# Fitting a nanobody to a ParE toxin

How do you grip a surface that is both greasy and charged? The site on the ParE1/3/4 toxin from Falsiroseomonas spans helices and strands, mixing hydrophobic side chains with acids and bases. A binder has to cover the former without stranding the latter away from water.

The target: MLRLRFFPAAIADLVDTRAYVADHRPASAGPLVDRLIDRVRLLADHPDAGERLPRLGPGVRRLTEAPYVILYRTTAEEVQVLRILHGARRITRRALPPG

The starting nanobody: QVQLVESGGGLVQAGDSLRLSCAASGLTLGAIFQGWFRQAPGREREFVASIDVLYGETYGTDSVKGRFAISRDNAKNTMYLQMNSLKPEDTAVYYCAALGYVGGRNLYLYWGQGTQVTVSS

Here is the predicted structure of the unmutated complex.
Amino acid sequence: MLRLRFFPAAIADLVDTRAYVADHRPASAGPLVDRLIDRVRLLADHPDAGERLPRLGPGVRRLTEAPYVILYRTTAEEVQVLRILHGARRITRRALPPG
Amino acid sequence: QVQLVESGGGLVQAGDSLRLSCAASGLTLGAIFQGWFRQAPGREREFVASIDVLYGETYGTDSVKGRFAISRDNAKNTMYLQMNSLKPEDTAVYYCAALGYVGGRNLYLYWGQGTQVTVSS
Repeated sequence: MLRLRFFPAAIADLVDTRAYVADHRPASAGPLVDRLIDRVRLLADHPDAGERLPRLGPGVRRLTEAPYVILYRTTAEEVQVLRILHGARRITRRALPPG
Repeated sequence: QVQLVESGGGLVQAGDSLRLSCAASGLTLGAIFQGWFRQAPGREREFVASIDVLYGETYGTDSVKGRFAISRDNAKNTMYLQMNSLKPEDTAVYYCAALGYVGGRNLYLYWGQGTQVTVSS
């Protein structure tokens, strides 16, 4: 089991997602964020579950929890959650946090 | 659902200091992230500083490095942001956020309603 680390950008993504959904579908906001977090939690046990995205950097993968995409990177020691983005958004290297 | 509660905001002058507090219960074990964000009107939410609970390592965004310090009081289950040498561009609503385990294996995200910091020239 690898250590789970959330980059600040991914935390901001979750907070922004909750706020956005709460404005439009208030009853859905909490369950959605909980679902995304639960999906990420399972990556500690299954770090290879996501699709490889080598164009974005070594070890970078994506895991879909529709309509969202979880961008993460695996190292020998940790699963690093980089971003959690709406799936309609184009994913480029600029979306990744530094490091 | 318990929310984080920020306090310590206010109106100050450039060069002043403020200390923000973020109080929570049930977040001391298994915390993965604890930190501060800020948002000025019309701007995106910006990361300010965070502390790694397990190793005590701290991180801060470049614009506050050397001026702001994050710390934690384990006995009070409270996180602090010491803000020194405040500038007008530090004006924002400051939010604390935490991601951690509660009740053993359940992972939850907590954030507060925010505290206003206004720095006049």

Every structure and outcome here came from computation, with nothing measured at the bench. Each trial edited the baseline, the best design so far. Edited residues always belong to the nanobody, and numbering runs sequentially along each chain rather than following an antibody scheme.

## 1. Positions 54, 55 and 108

We begin with asparagine in place of Leu54, serine in place of Tyr55 and arginine in place of Tyr108. Leu54 had no steady contact, Tyr55 grazed the target's Arg3, and Tyr108 grazed its Asp34 and Ile37.

Predicted binding was stronger, and this became the baseline. Arg108 formed salt bridges with the target's Asp34 and Asp38, while neither CDR2 newcomer made steady contact. Charge pairing probably helped, though the edits came together.

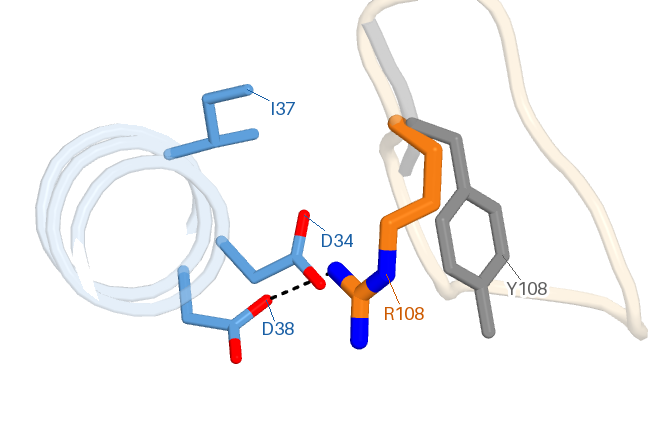
Arginine (orange) in place of Tyr108 (gray), beside target Asp34, Ile37 and Asp38 (blue). These views use one predicted model apiece and draw its polar contacts as dashes; a bond that most other predictions lack is treated as absent in the text.

## 2. Positions 32, 108 and 109

Next came methionine in place of both Ile32 and Arg108, and threonine in place of Leu109. Ile32 had brushed the target's Leu4 and Phe6, Arg108 had paired with its aspartates, and Leu109 had rested against its Ile11 and Leu14.

The combination was predicted to be severely damaging. No reliable binding arrangement emerged, perhaps because charge and hydrophobic contact were sacrificed together.

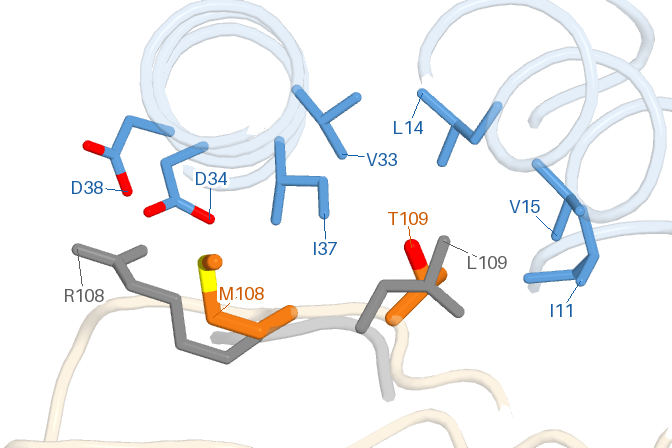
Thr109 and Met108, overlaid on the baseline pose, near target Ile11, Leu14, Asp34 and Asp38.

## 3. Positions 97, 108 and 109

This trial put aspartate in place of Ala97, which skimmed the target's Ile11, with lysine in place of the salt-bridging Arg108 and methionine in place of the packed Leu109.

Predicted binding was much weaker. Lysine bridged only to the target's Asp34, and methionine settled against its Leu14 and Ile37. Asp97 brought a charge beside the target's hydrophobic Ile11 and Val15, another plausible cost.

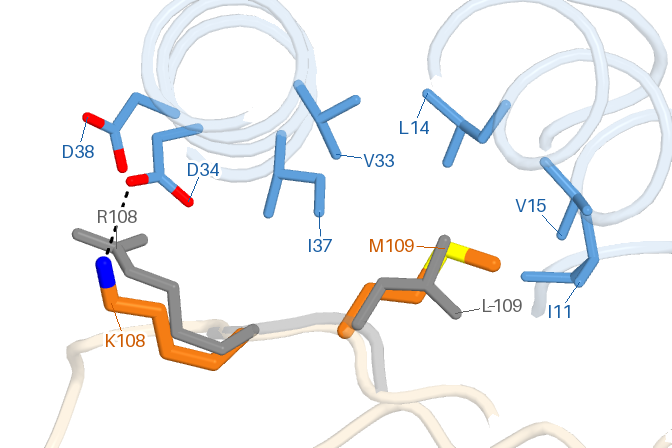
Met109 and Lys108 with target Leu14, Asp34, Ile37 and Asp38.

## 4. Position 108

What about asparagine in place of Arg108, the partner of the target's Asp34 and Asp38?

Predicted binding weakened. The shorter, neutral side chain made no steady contact. Because this edit stood alone, it supported a real contribution from arginine's reach and charge.

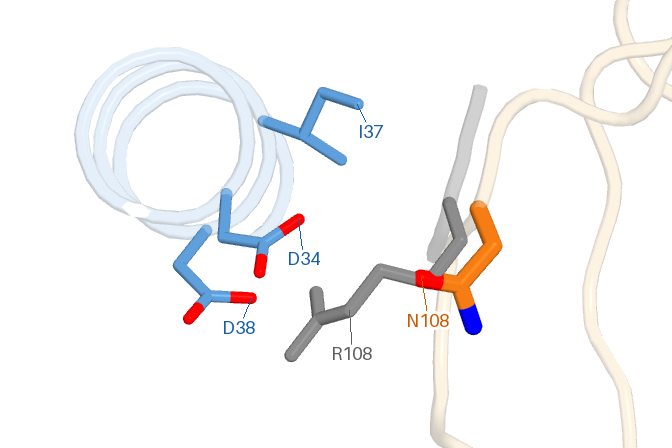
Asn108 with target Asp34, Ile37 and Asp38.

## 5. Positions 99, 107 and 108

Here we had histidine in place of Leu99, tryptophan in place of Leu107 and threonine in place of the salt-bridging Arg108. Both leucines had lain against the target's Phe6 and Ile37, with Leu99 also reaching its Ile11.

Predicted binding fell sharply, and the complex could not be modelled with confidence. Polarity, bulk or lost charge could each have contributed.

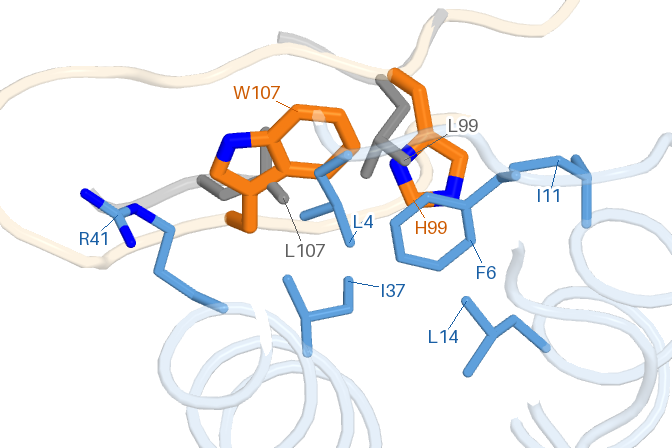
Trp107 and His99, overlaid on the baseline pose, near target Phe6, Ile11 and Ile37.

## 6. Position 105

The edit was tyrosine in place of Arg105, which bridged to the target's Asp45 but sat near its positive Arg41.

This was predicted to be tolerated, and the baseline stayed. Tyrosine only grazed that arginine. Losing an attraction and a repulsion together may have cancelled out.

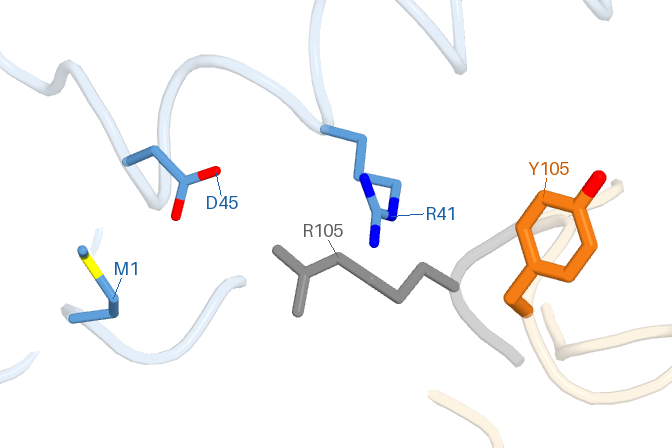
Tyr105 with target Arg41 and Asp45.

## 7. Position 34

In CDR1 came glutamate in place of Gln34, which had no steady target contact.

Predicted binding was essentially unchanged, so the baseline stood. Glutamate found no partner either, which probably explained the indifference.

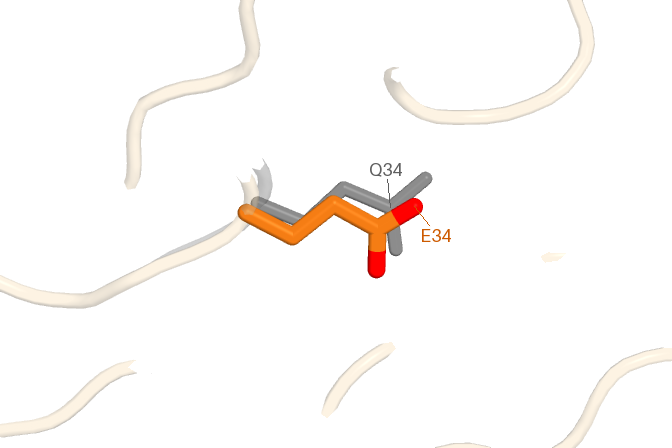
Glu34, with no target residue close enough to draw.

## 8. Position 99

Now consider tryptophan in place of Leu99, which nestled among the target's Phe6, Ile11 and Ile37.

This single edit was predicted to be highly damaging, leaving no dependable pose. Tryptophan is hydrophobic too, so the likely trouble was fitting its large, rigid rings into leucine's space.

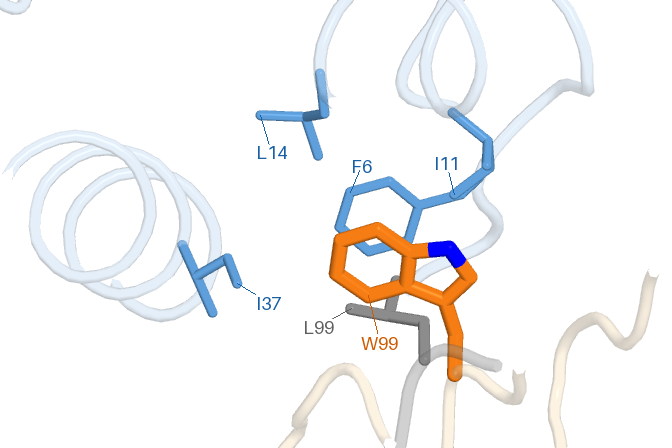
Trp99 with target Phe6, Ile11, Leu14 and Ile37.

## 9. Position 107

Then came asparagine in place of Leu107, which covered the target's Phe6 and Ile37.

Predicted binding was weaker. Asparagine merely brushed the target's Ile37 and Arg41, and neighbouring contacts rearranged. Although similar in size to leucine, a polar amide presumably made a poor cover for this greasy patch.

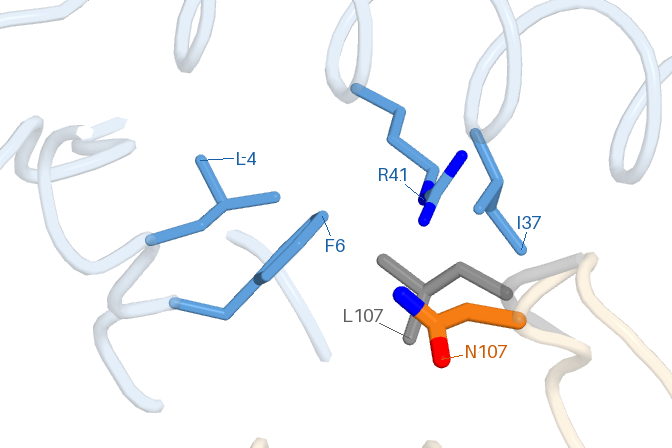
Asn107 with target Phe6, Ile37 and Arg41.

## 10. Positions 104 and 106

This trial put proline in place of Gly104 and threonine in place of Asn106. Neither original residue touched the target steadily.

The pair was predicted to be advantageous and joined the baseline. Neither replacement made steady contact, so contacts did not explain the gain. Proline may have stiffened CDR3, but it was not tested separately.

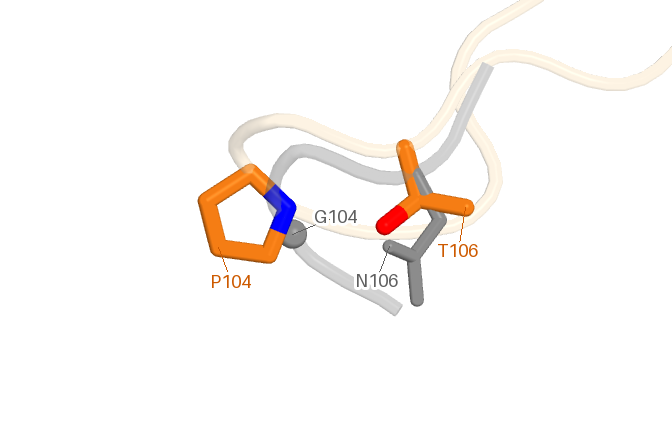
Pro104 and Thr106, with no target residue close enough to draw.

## 11. Positions 97 and 99

Next were glycine in place of Ala97, which skimmed the target's Ile11, and tyrosine in place of Leu99, which sat among its Phe6, Ile11 and Ile37.

Predicted binding dropped steeply, with no trustworthy pose. Tyrosine may have crowded the site as tryptophan seemed to, although glycine could also have loosened the loop's base.

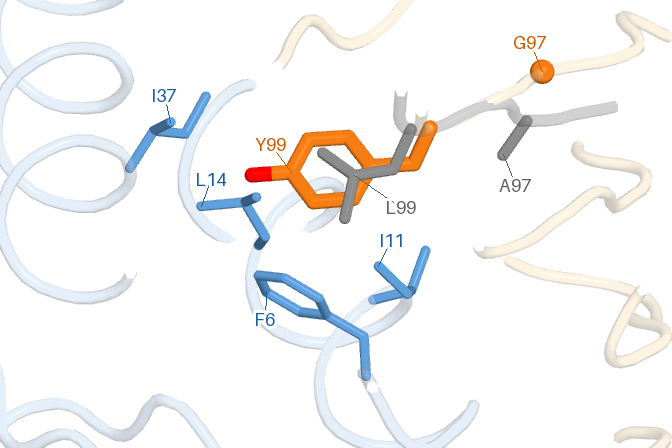
Tyr99 and Gly97 with target Phe6, Ile11 and Ile37.

## 12. Positions 99, 105 and 108

Here came serine in place of the packed Leu99, lysine in place of Arg105 and leucine in place of Arg108. Arg105 had contacted the target's Arg41 and Asp45, and Arg108 its Asp34 and Asp38.

The set was predicted to be very damaging, and its placement was uncertain. Serine probably left the hydrophobic patch underfilled, while leucine could not pair with acids.

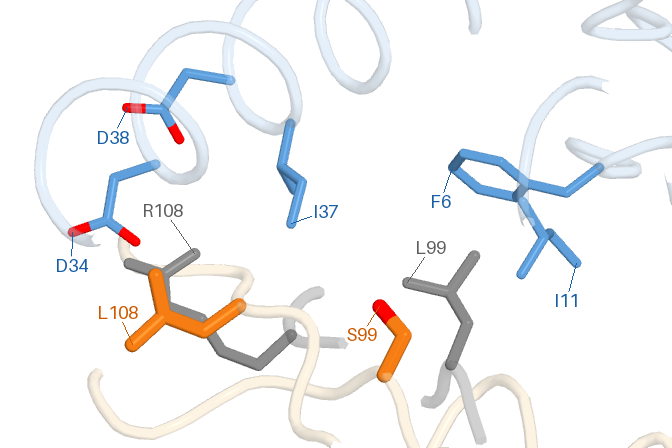
Leu108 and Ser99 with target Phe6, Ile11, Asp34 and Asp38.

## 13. Positions 108 and 109

Take leucine in place of the salt-bridging Arg108, with methionine in place of Leu109, which touched the target's Ile11 and Leu14.

Predicted binding was weaker, and the nanobody shifted. Leu108 made no steady contact, and Met109 kept only the target's Ile11. The loss was milder than in trial 3, which shared Met109, casting some suspicion on that trial's Asp97.

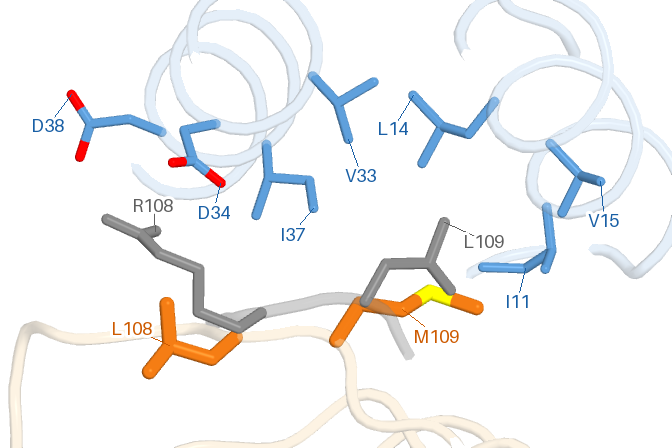
Met109 and Leu108 with target Ile11, Leu14, Asp34 and Asp38.

## 14. Positions 101, 107 and 108

This trial combined aspartate in place of Tyr101, phenylalanine in place of Leu107 and lysine in place of Arg108. The originals had engaged the target's Arg41, Ile37 and aspartates, respectively.

Predicted binding was far weaker. Phenylalanine reached the target's Leu4, Ile37 and Arg41, but aspartate found no partner and lysine missed the target's Asp38. Broader packing apparently could not compensate.

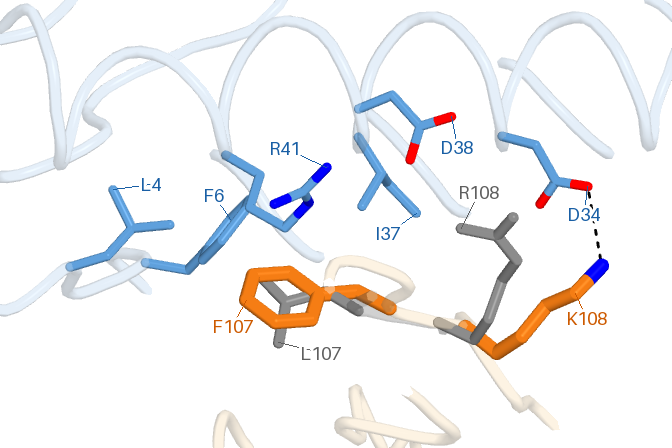
Phe107 and Lys108 with target Leu4, Asp34, Ile37, Asp38 and Arg41.

## 15. Positions 99, 108 and 109

Now came valine in place of Leu99, tryptophan in place of the salt-bridging Arg108 and tyrosine in place of Leu109. Both leucines had touched the target's Ile11 and nearby hydrophobic residues.

Together they were predicted to be severely damaging. Valine retained only the target's Phe6, suggesting it was too short, and tryptophan made no steady contact. Tyrosine hydrogen-bonded to the target's Asp34 but left its Ile11 and Leu14.

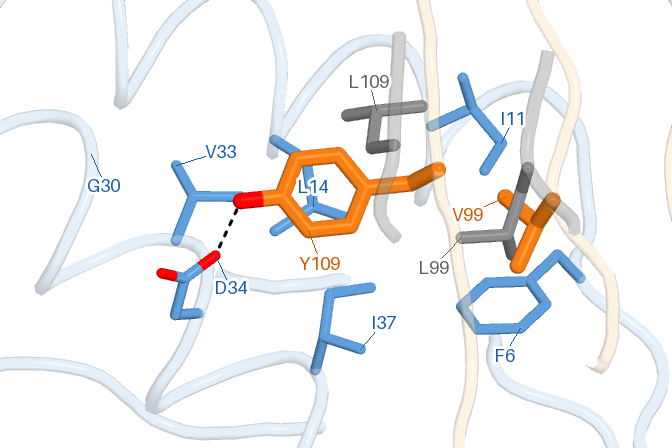
Tyr109 and Val99 with target Phe6, Ile11, Leu14 and Asp34.

## 16. Positions 32 and 109

The edits were tyrosine in place of Ile32, which brushed the target's Leu4 and Phe6, and tryptophan in place of Leu109, which met its Ile11 and Leu14.

Predicted binding weakened greatly, and no convincing pose remained. Either aromatic might have been too bulky.

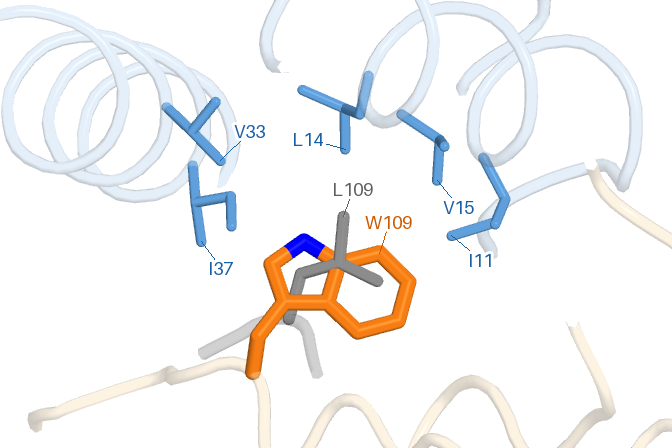
Trp109 with target Ile11, Leu14 and Val15.

## 17. Positions 33, 101 and 108

Next came serine in place of Phe33, aspartate in place of Tyr101 and lysine in place of the salt-bridging Arg108. Phe33 had covered the target's Pro8 and Ile11, and Tyr101 had leaned on its Arg41.

Predicted binding was much weaker. Serine made only glancing contact, aspartate had no steady partner, and lysine again missed the target's Asp38. The nanobody's Leu99 and Leu109 also left the target's Ile11, suggesting a wider loss of hydrophobic cover.

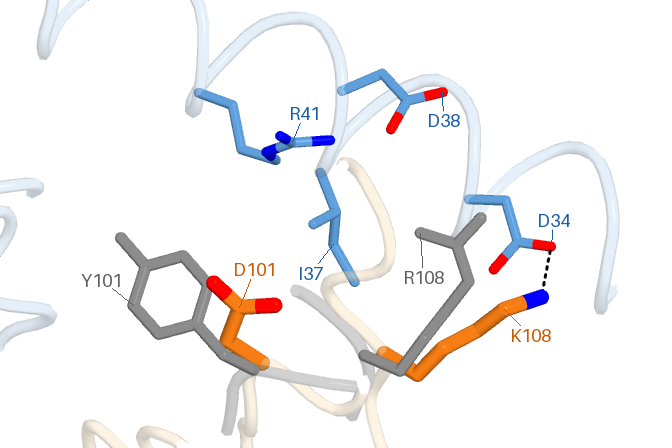
Lys108 and Asp101 with target Asp34, Asp38 and Arg41.

## 18. Position 102

This trial put proline in place of Val102, which had no steady target contact.

Predicted binding was stronger, and the edit was kept. Proline made no steady contact either. Elsewhere, the nanobody's Ile32 settled onto the target's Leu4 and Phe6, while other contacts lapsed, including the salt bridge from its Arg45 to the target's Asp16. A more constrained loop may have reseated the nanobody.

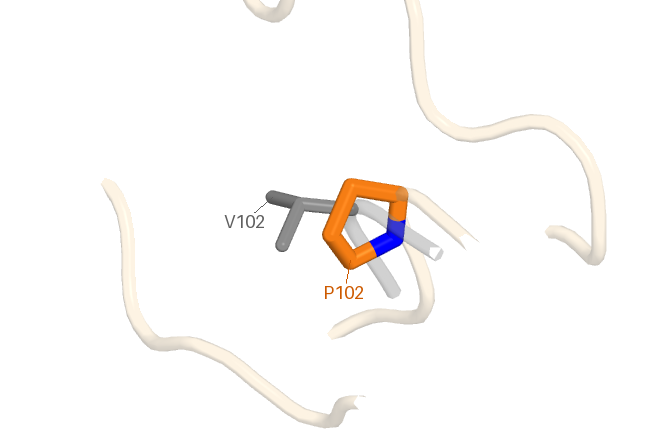
Pro102, with no target residue close enough to draw.

## What this target wants

The best design carried Asn54, Ser55, Pro102, Pro104, Thr106 and Arg108. Its interface was confidently modelled, and its predicted binding was far stronger than the start's.

The final nanobody: QVQLVESGGGLVQAGDSLRLSCAASGLTLGAIFQGWFRQAPGREREFVASIDVNSGETYGTDSVKGRFAISRDNAKNTMYLQMNSLKPEDTAVYYCAALGYPGPRTLRLYWGQGTQVTVSS

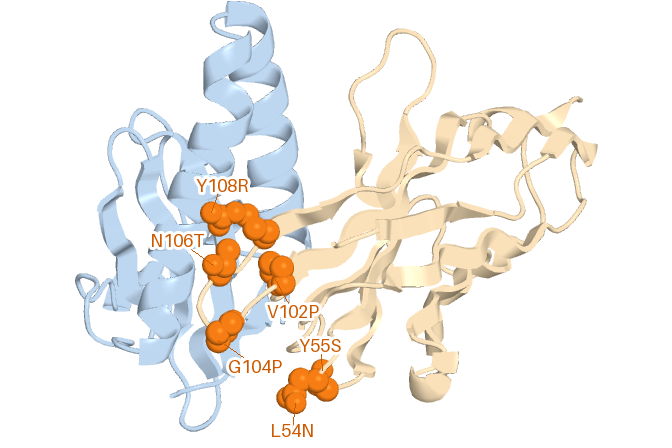
The final complex, with the target pale blue, the binder pale orange and changed side chains as orange spheres.

The predictions favored leucines at binder positions 99 and 107 against the target's Phe6 and Ile37, and arginine at 108 reaching its Asp34 and Asp38. Single edits supported each choice. They also favored proline at 102, and the Pro104 and Thr106 pair, probably for loop shape.

The binder's Ile32, Phe33, Tyr101 and Leu109 added packing and looked worth keeping, though they were changed only in combinations. Its framework Phe37, Phe47 and Trp111 covered the helix running from the target's Pro8 to Val15, and its Glu57 and Tyr59 engaged the target's Arg5, all untested by edits.

The predictions argued against bulky rings at binder position 99, a polar amide at 107 and losing the charge at 108. Less certainly, they disfavored small residues at 99, lysine at 108 and aspartate at 97 or 101.